The binder, an antibody Fv, covers a largely helical surface and adjoining loops on a bacterial HTH iclR-type domain-containing protein.

Target sequence: MTFPHEPYAVAQLAMSQLKSAIYLLLKDAKSVGMKNSEIGRALGIYTGHVEHEGHISRTLLSIMEAEGVVEQNKETKLWSLKKI

Starting design: VH: QVQLVQSGAEVKKPGASVKVSCKASGYTFTNSNINWMRQAPGQGLEWMGWIYPKKDYPKYADKFQGRVTFTLDTSISTAYMELSRLRSDDTAVYYCAREVLGIQGFDYWGQGTLVTVSS VL: DVVMTQSPLSLPVTLGQPASISCRSSQSLLAYYGIIFLHWYLQKPGQSPQLLIYKASNRFSGVPDRFSGSGSGTDFTLKISRVEAEDVGVYYCMQDLYEPLTFGQGTKLEIK

Numbering is sequential along each chain, and binder residues are marked heavy or light. At the start, light CDR1 lies against target Tyr23 and Leu24, while the heavy loops cover target Asp28, Lys30 and Val32. Every structure and outcome here is computed from models of the interface, not measured. Each mutant is made from, and compared with, the best design so far, called the incumbent.

## Mutant 1

Light Tyr32 rests on target Tyr23 and Val69, while light Leu101 makes no lasting contact. Does changing light Tyr32 to His and Leu101 to Tyr strengthen or weaken the complex?

The pair is predicted to strengthen it and is carried forward. Light His32 keeps both contacts, and light Tyr101 hydrogen-bonds to target Lys30. That bond may explain the gain, but neither substitution is tested alone.

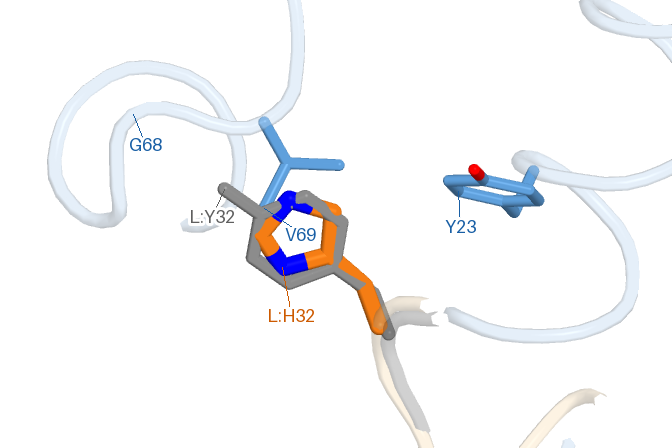
Light Tyr32 to His, old side chain gray and new orange, with target Tyr23 and Val69 in blue. These views use one predicted model apiece and draw its polar contacts as dashes; a bond that most other predictions lack is treated as absent in the text.

## Mutant 2

The backbone of heavy Gly102 hydrogen-bonds to target Asp28. How does heavy Gly102 to Tyr compare with the incumbent in affinity?

The predictions match closely, so the incumbent stays. The tyrosine loses the bond and only grazes target Leu24 and Asp28, apparently adding little useful packing.

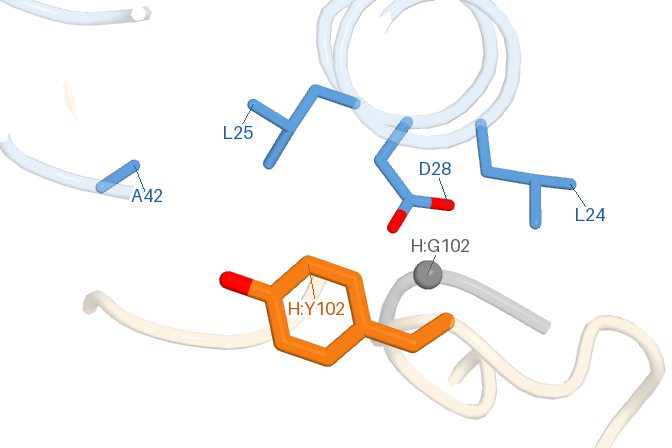
Heavy Gly102 to Tyr, with target Leu24 and Asp28.

## Mutant 3

Heavy Leu101 lies against target Asp28, and heavy Gln104 against target Lys27. Is a mutant with heavy Leu101 to Tyr and Gln104 to Pro at least as good as the incumbent?

Yes, it is predicted to match the incumbent, which stays. Heavy Tyr101 brushes target Asp28, and heavy Pro104 meets target Leu24, perhaps trading one contact for another.

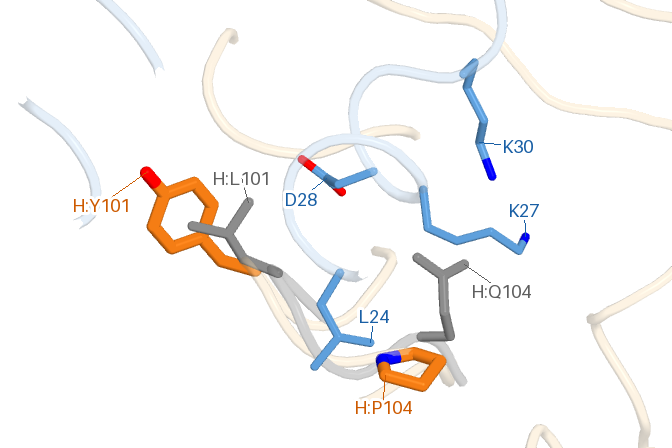
Heavy Leu101 to Tyr and Gln104 to Pro, with target Leu24, Lys27 and Asp28.

## Mutant 4

Heavy Trp50 presses against target Lys30, and heavy Gln104 against target Lys27. Where does a mutant with heavy Trp50 to Leu and Gln104 to Asp land?

Far below the incumbent in predicted binding. No reliable model of the complex emerges, so the cause could be the lost aromatic face, the new charge or both.

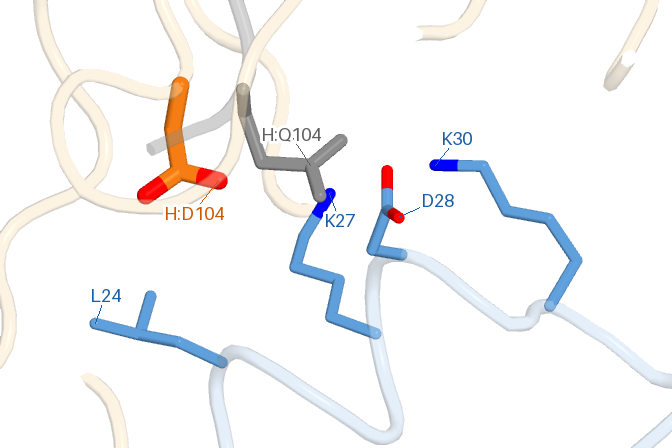
Heavy Gln104 to Asp, with target Lys27, Asp28 and Lys30.

## Mutant 5

Heavy Gln104 touches target Lys27, and light Phe37 spans target Tyr23, Leu24 and Lys27. Does changing heavy Gln104 to Arg and light Phe37 to Leu strengthen or weaken the complex?

It greatly weakens the predicted complex. The binder cannot be placed with confidence, so contacts offer no explanation.

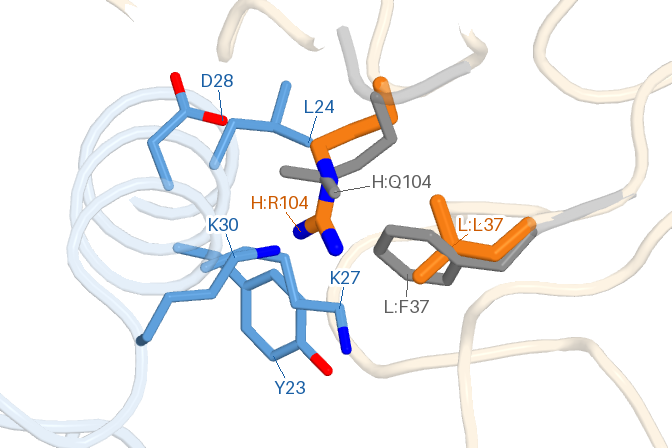
Heavy Gln104 to Arg and light Phe37 to Leu, laid onto the earlier design's pose, with target Tyr23, Leu24 and Lys27.

## Mutant 6

Light Ala31 just reaches target Tyr23. How does light Ala31 to Lys compare in affinity?

It is predicted to fall short of the incumbent, although the lysine packs against target Tyr23 and Ile84. Holding a charge beside these largely nonpolar groups may cost more than the contact returns.

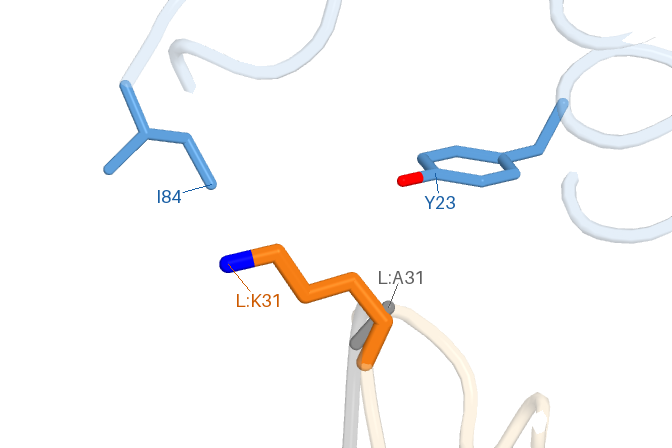
Light Ala31 to Lys, with target Tyr23 and Ile84.

## Mutant 7

Heavy Pro53, in CDR2, has no consistent target contact. Does heavy Pro53 to Val at least equal the incumbent?

Yes, it surpasses it in predicted binding and takes its place. The valine makes no stable contact either, but heavy Lys55 gains a salt bridge to target Glu38. Removing proline's constraint may let the loop settle differently.

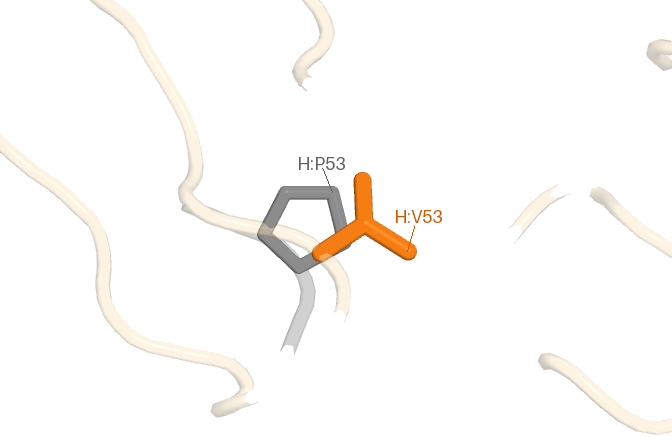
Heavy Pro53 to Val, with no target residue near enough to draw.

## Mutant 8

Light Phe37 now rests against target Tyr23 and Lys27. Where does light Phe37 to Leu land on its own?

Above the incumbent in the predictions, so it is kept. Leucine retains only the contact with target Lys27, to which light Tyr101 gains a hydrogen bond, while the heavy Lys55 salt bridge disappears. The smaller side chain may give target Lys27 room to reposition. This casts suspicion on heavy Arg104 in mutant 5, although the background differs.

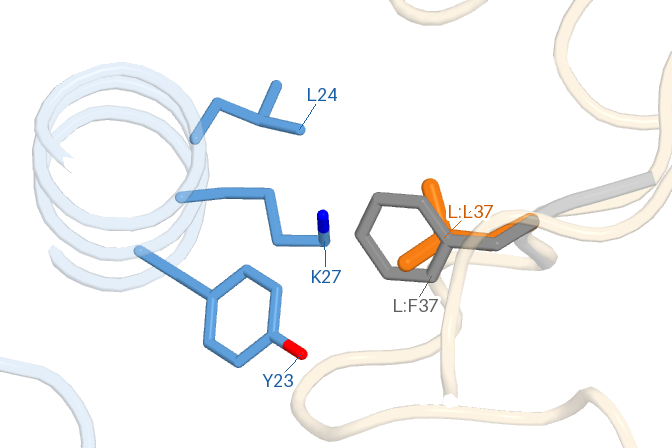
Light Phe37 to Leu, with target Tyr23, Leu24 and Lys27.

## Mutant 9

Light Tyr101 hydrogen-bonds to target Lys27 and Lys30. Does light Tyr101 to Asp strengthen or weaken the complex?

It sharply weakens the modelled complex. Despite its complementary charge, aspartate holds neither lysine, probably because it is too short. Target Lys30 also switches its salt bridge from heavy Glu99 to light Glu99, and contacts gained elsewhere evidently fail to compensate.

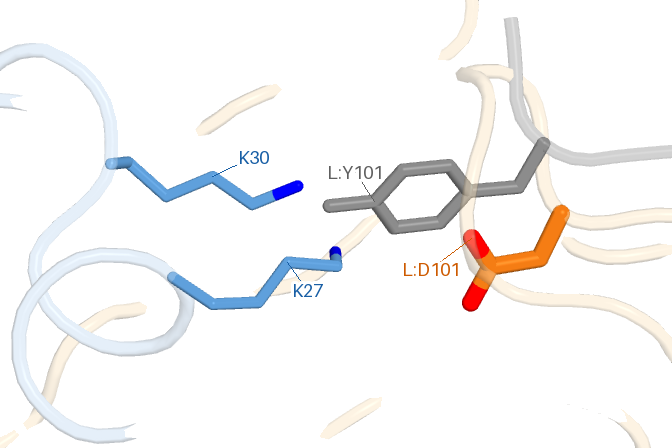
Light Tyr101 to Asp, with target Lys27 and Lys30.

## Mutant 10

Light Asp96 hydrogen-bonds through its backbone to target Lys27. How does light Asp96 to Tyr compare in affinity?

It is predicted to fall far short. Tyrosine keeps that bond, packs against target Lys27 and bonds to target Lys30, but light Tyr101 loses its bond to target Lys27. Extra bulk and the loss of negative charge near two lysines are plausible causes.

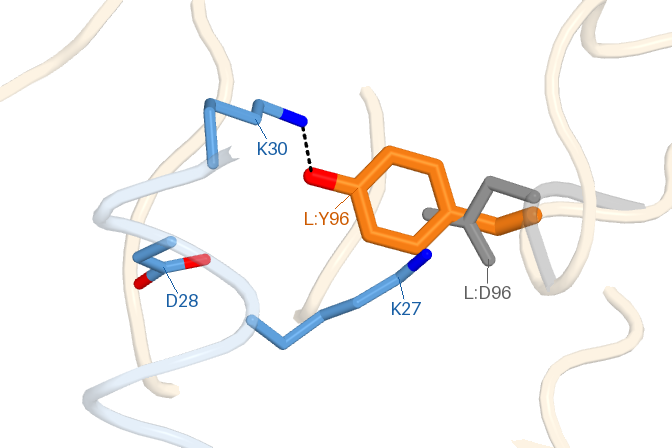
Light Asp96 to Tyr, with target Lys27, Asp28 and Lys30.

## Mutant 11

Heavy Asn33 hydrogen-bonds to the backbone of target Asp28. Does heavy Asn33 to Val clear the bar set by the incumbent?

No, its computed binding is weaker. Valine leans on target Lys30, but its side chain cannot form the hydrogen bond, which seems to be worth more than the packing.

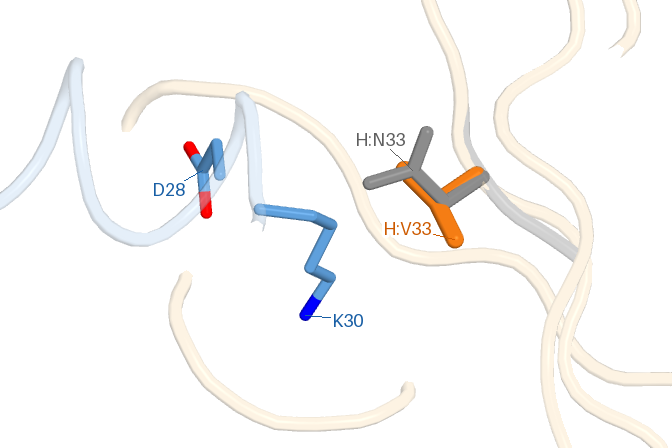
Heavy Asn33 to Val, with target Asp28 and Lys30.

## Mutant 12

Heavy Lys59 has no regular target partner, and light Leu97 skims target Tyr23 and Lys27. Where does a mutant with heavy Lys59 to Arg and light Leu97 to Trp land?

Far below the incumbent, by prediction. Heavy Arg59 remains unengaged, while light Trp97 lies against target Tyr23 and Ile84. These contacts do not explain the drop, and neither substitution can be singled out.

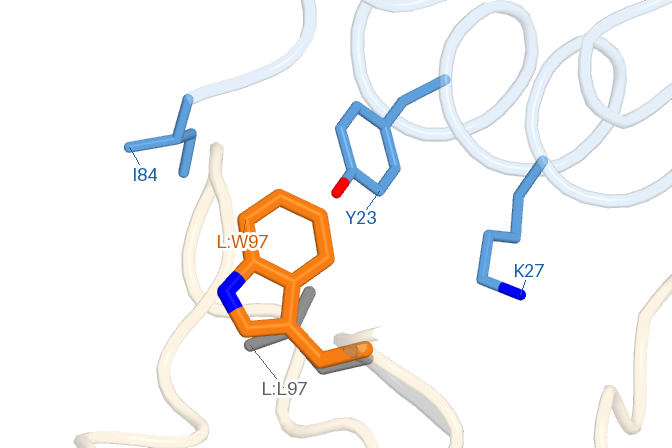
Light Leu97 to Trp, with target Tyr23, Lys27 and Ile84.

## Mutant 13

Heavy Glu99 forms a salt bridge with target Lys30, close to the like charge of target Asp28. Does heavy Glu99 to Asp strengthen or weaken the complex?

It is expected to weaken it. Both interactions persist, so the contacts leave the cause open. The shorter side chain may make the bridge with poorer geometry.

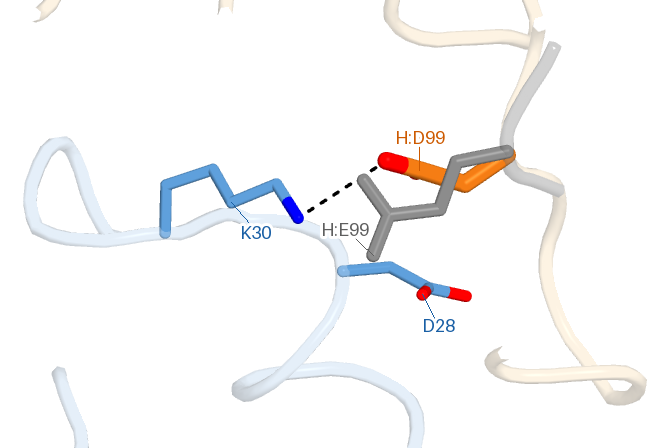
Heavy Glu99 to Asp, with target Asp28 and Lys30.

## Mutant 14

Light Lys55 grazes target Leu24, and light Tyr98 grazes target Ile84. Is a mutant with light Lys55 to Gln and Tyr98 to Phe at least as good as the incumbent?

Yes, the predictions are about level, and the incumbent stays. Light Gln55 remains marginal, while light Phe98 settles against target Ile84. Heavy Gly102 gains a hydrogen bond and light Tyr101 loses one, so small effects may cancel.

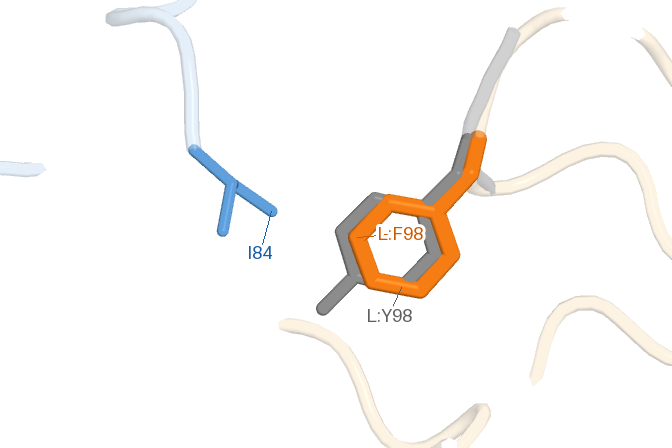
Light Tyr98 to Phe, with target Ile84.

## Mutant 15

In CDR3, heavy Val100 brushes target Asp28, and heavy Ile103 makes no sustained contact. Where does a mutant with heavy Val100 to Gly and Ile103 to Ser land?

Above the incumbent in predicted binding, and both substitutions are kept. The new residues touch the target only faintly, and heavy Leu101 and Gln104 lose some packing, but the heavy Gly102 backbone regains its bond to target Asp28. Together, the smaller residues may help the loop adopt a shape suited to that bond.

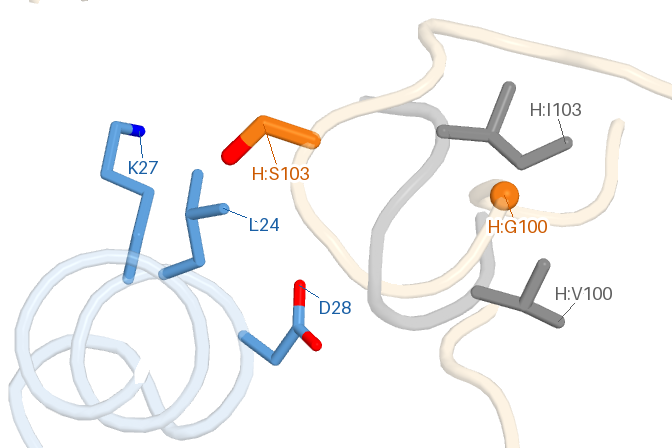
Heavy Val100 to Gly and Ile103 to Ser, with the old binder laid onto the new pose beside target Leu24, Lys27 and Asp28.

## Mutant 16

Light Asp96 still makes its backbone bond to target Lys27. How does light Asp96 to Arg compare in affinity?

It is predicted to fall short. Arginine keeps the bond and adds a salt bridge to target Asp28, but brings positive charge close to target Lys30. As with tyrosine here, losing the acid may outweigh the new contacts.

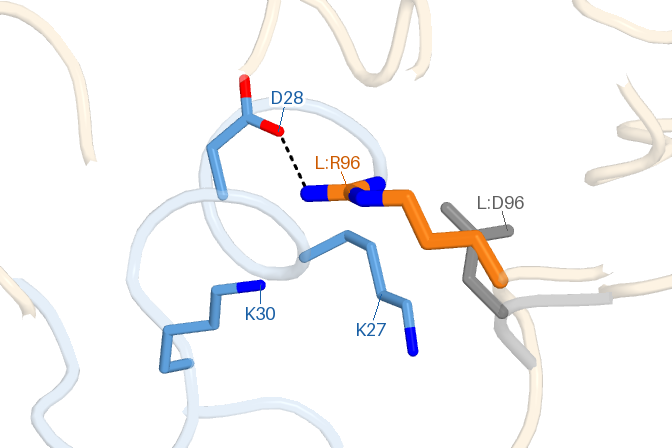
Light Asp96 to Arg, with target Lys27, Asp28 and Lys30.

## What the predictions favor

Mutant 15 is the best design, predicted to bind far better than the start. It carries heavy Pro53 to Val, Val100 to Gly and Ile103 to Ser, with light Tyr32 to His, Phe37 to Leu and Leu101 to Tyr.

Final design: VH: QVQLVQSGAEVKKPGASVKVSCKASGYTFTNSNINWMRQAPGQGLEWMGWIYVKKDYPKYADKFQGRVTFTLDTSISTAYMELSRLRSDDTAVYYCAREGLGSQGFDYWGQGTLVTVSS VL: DVVMTQSPLSLPVTLGQPASISCRSSQSLLAHYGIILLHWYLQKPGQSPQLLIYKASNRFSGVPDRFSGSGSGTDFTLKISRVEAEDVGVYYCMQDLYEPYTFGQGTKLEIK

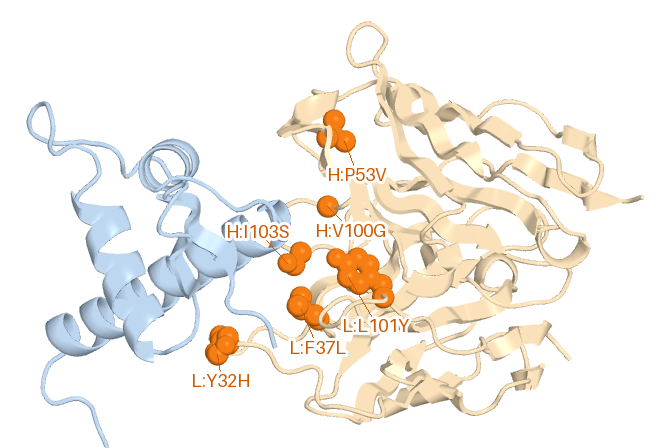
The final complex, with the target pale blue, the binder pale orange and side chains that differ from the start as orange spheres.

The predictions favor well-placed polar partners for target Lys27, Asp28 and Lys30: a long hydrogen-bonding tyrosine at light 101, aspartate at light 96, asparagine at heavy 33 and the reach of glutamate at heavy 99. Nearby, they prefer leucine at light 37, valine at heavy 53 and small residues at heavy 100 and 103 together.

Aromatic and aliphatic packing frames this center, though most of it is not tested separately. Light Tyr33 and Ile35 cover the helix around target Tyr23, heavy Trp50 meets target Lys30, and heavy Tyr52 and Tyr57 cover target Val32.

The models argue against shortening the partners of target Lys30, replacing the acid at light 96 with a bulky or positive residue, or putting lysine at light 31. Added packing appears to be a poor trade for the charges and hydrogen bonds at the center.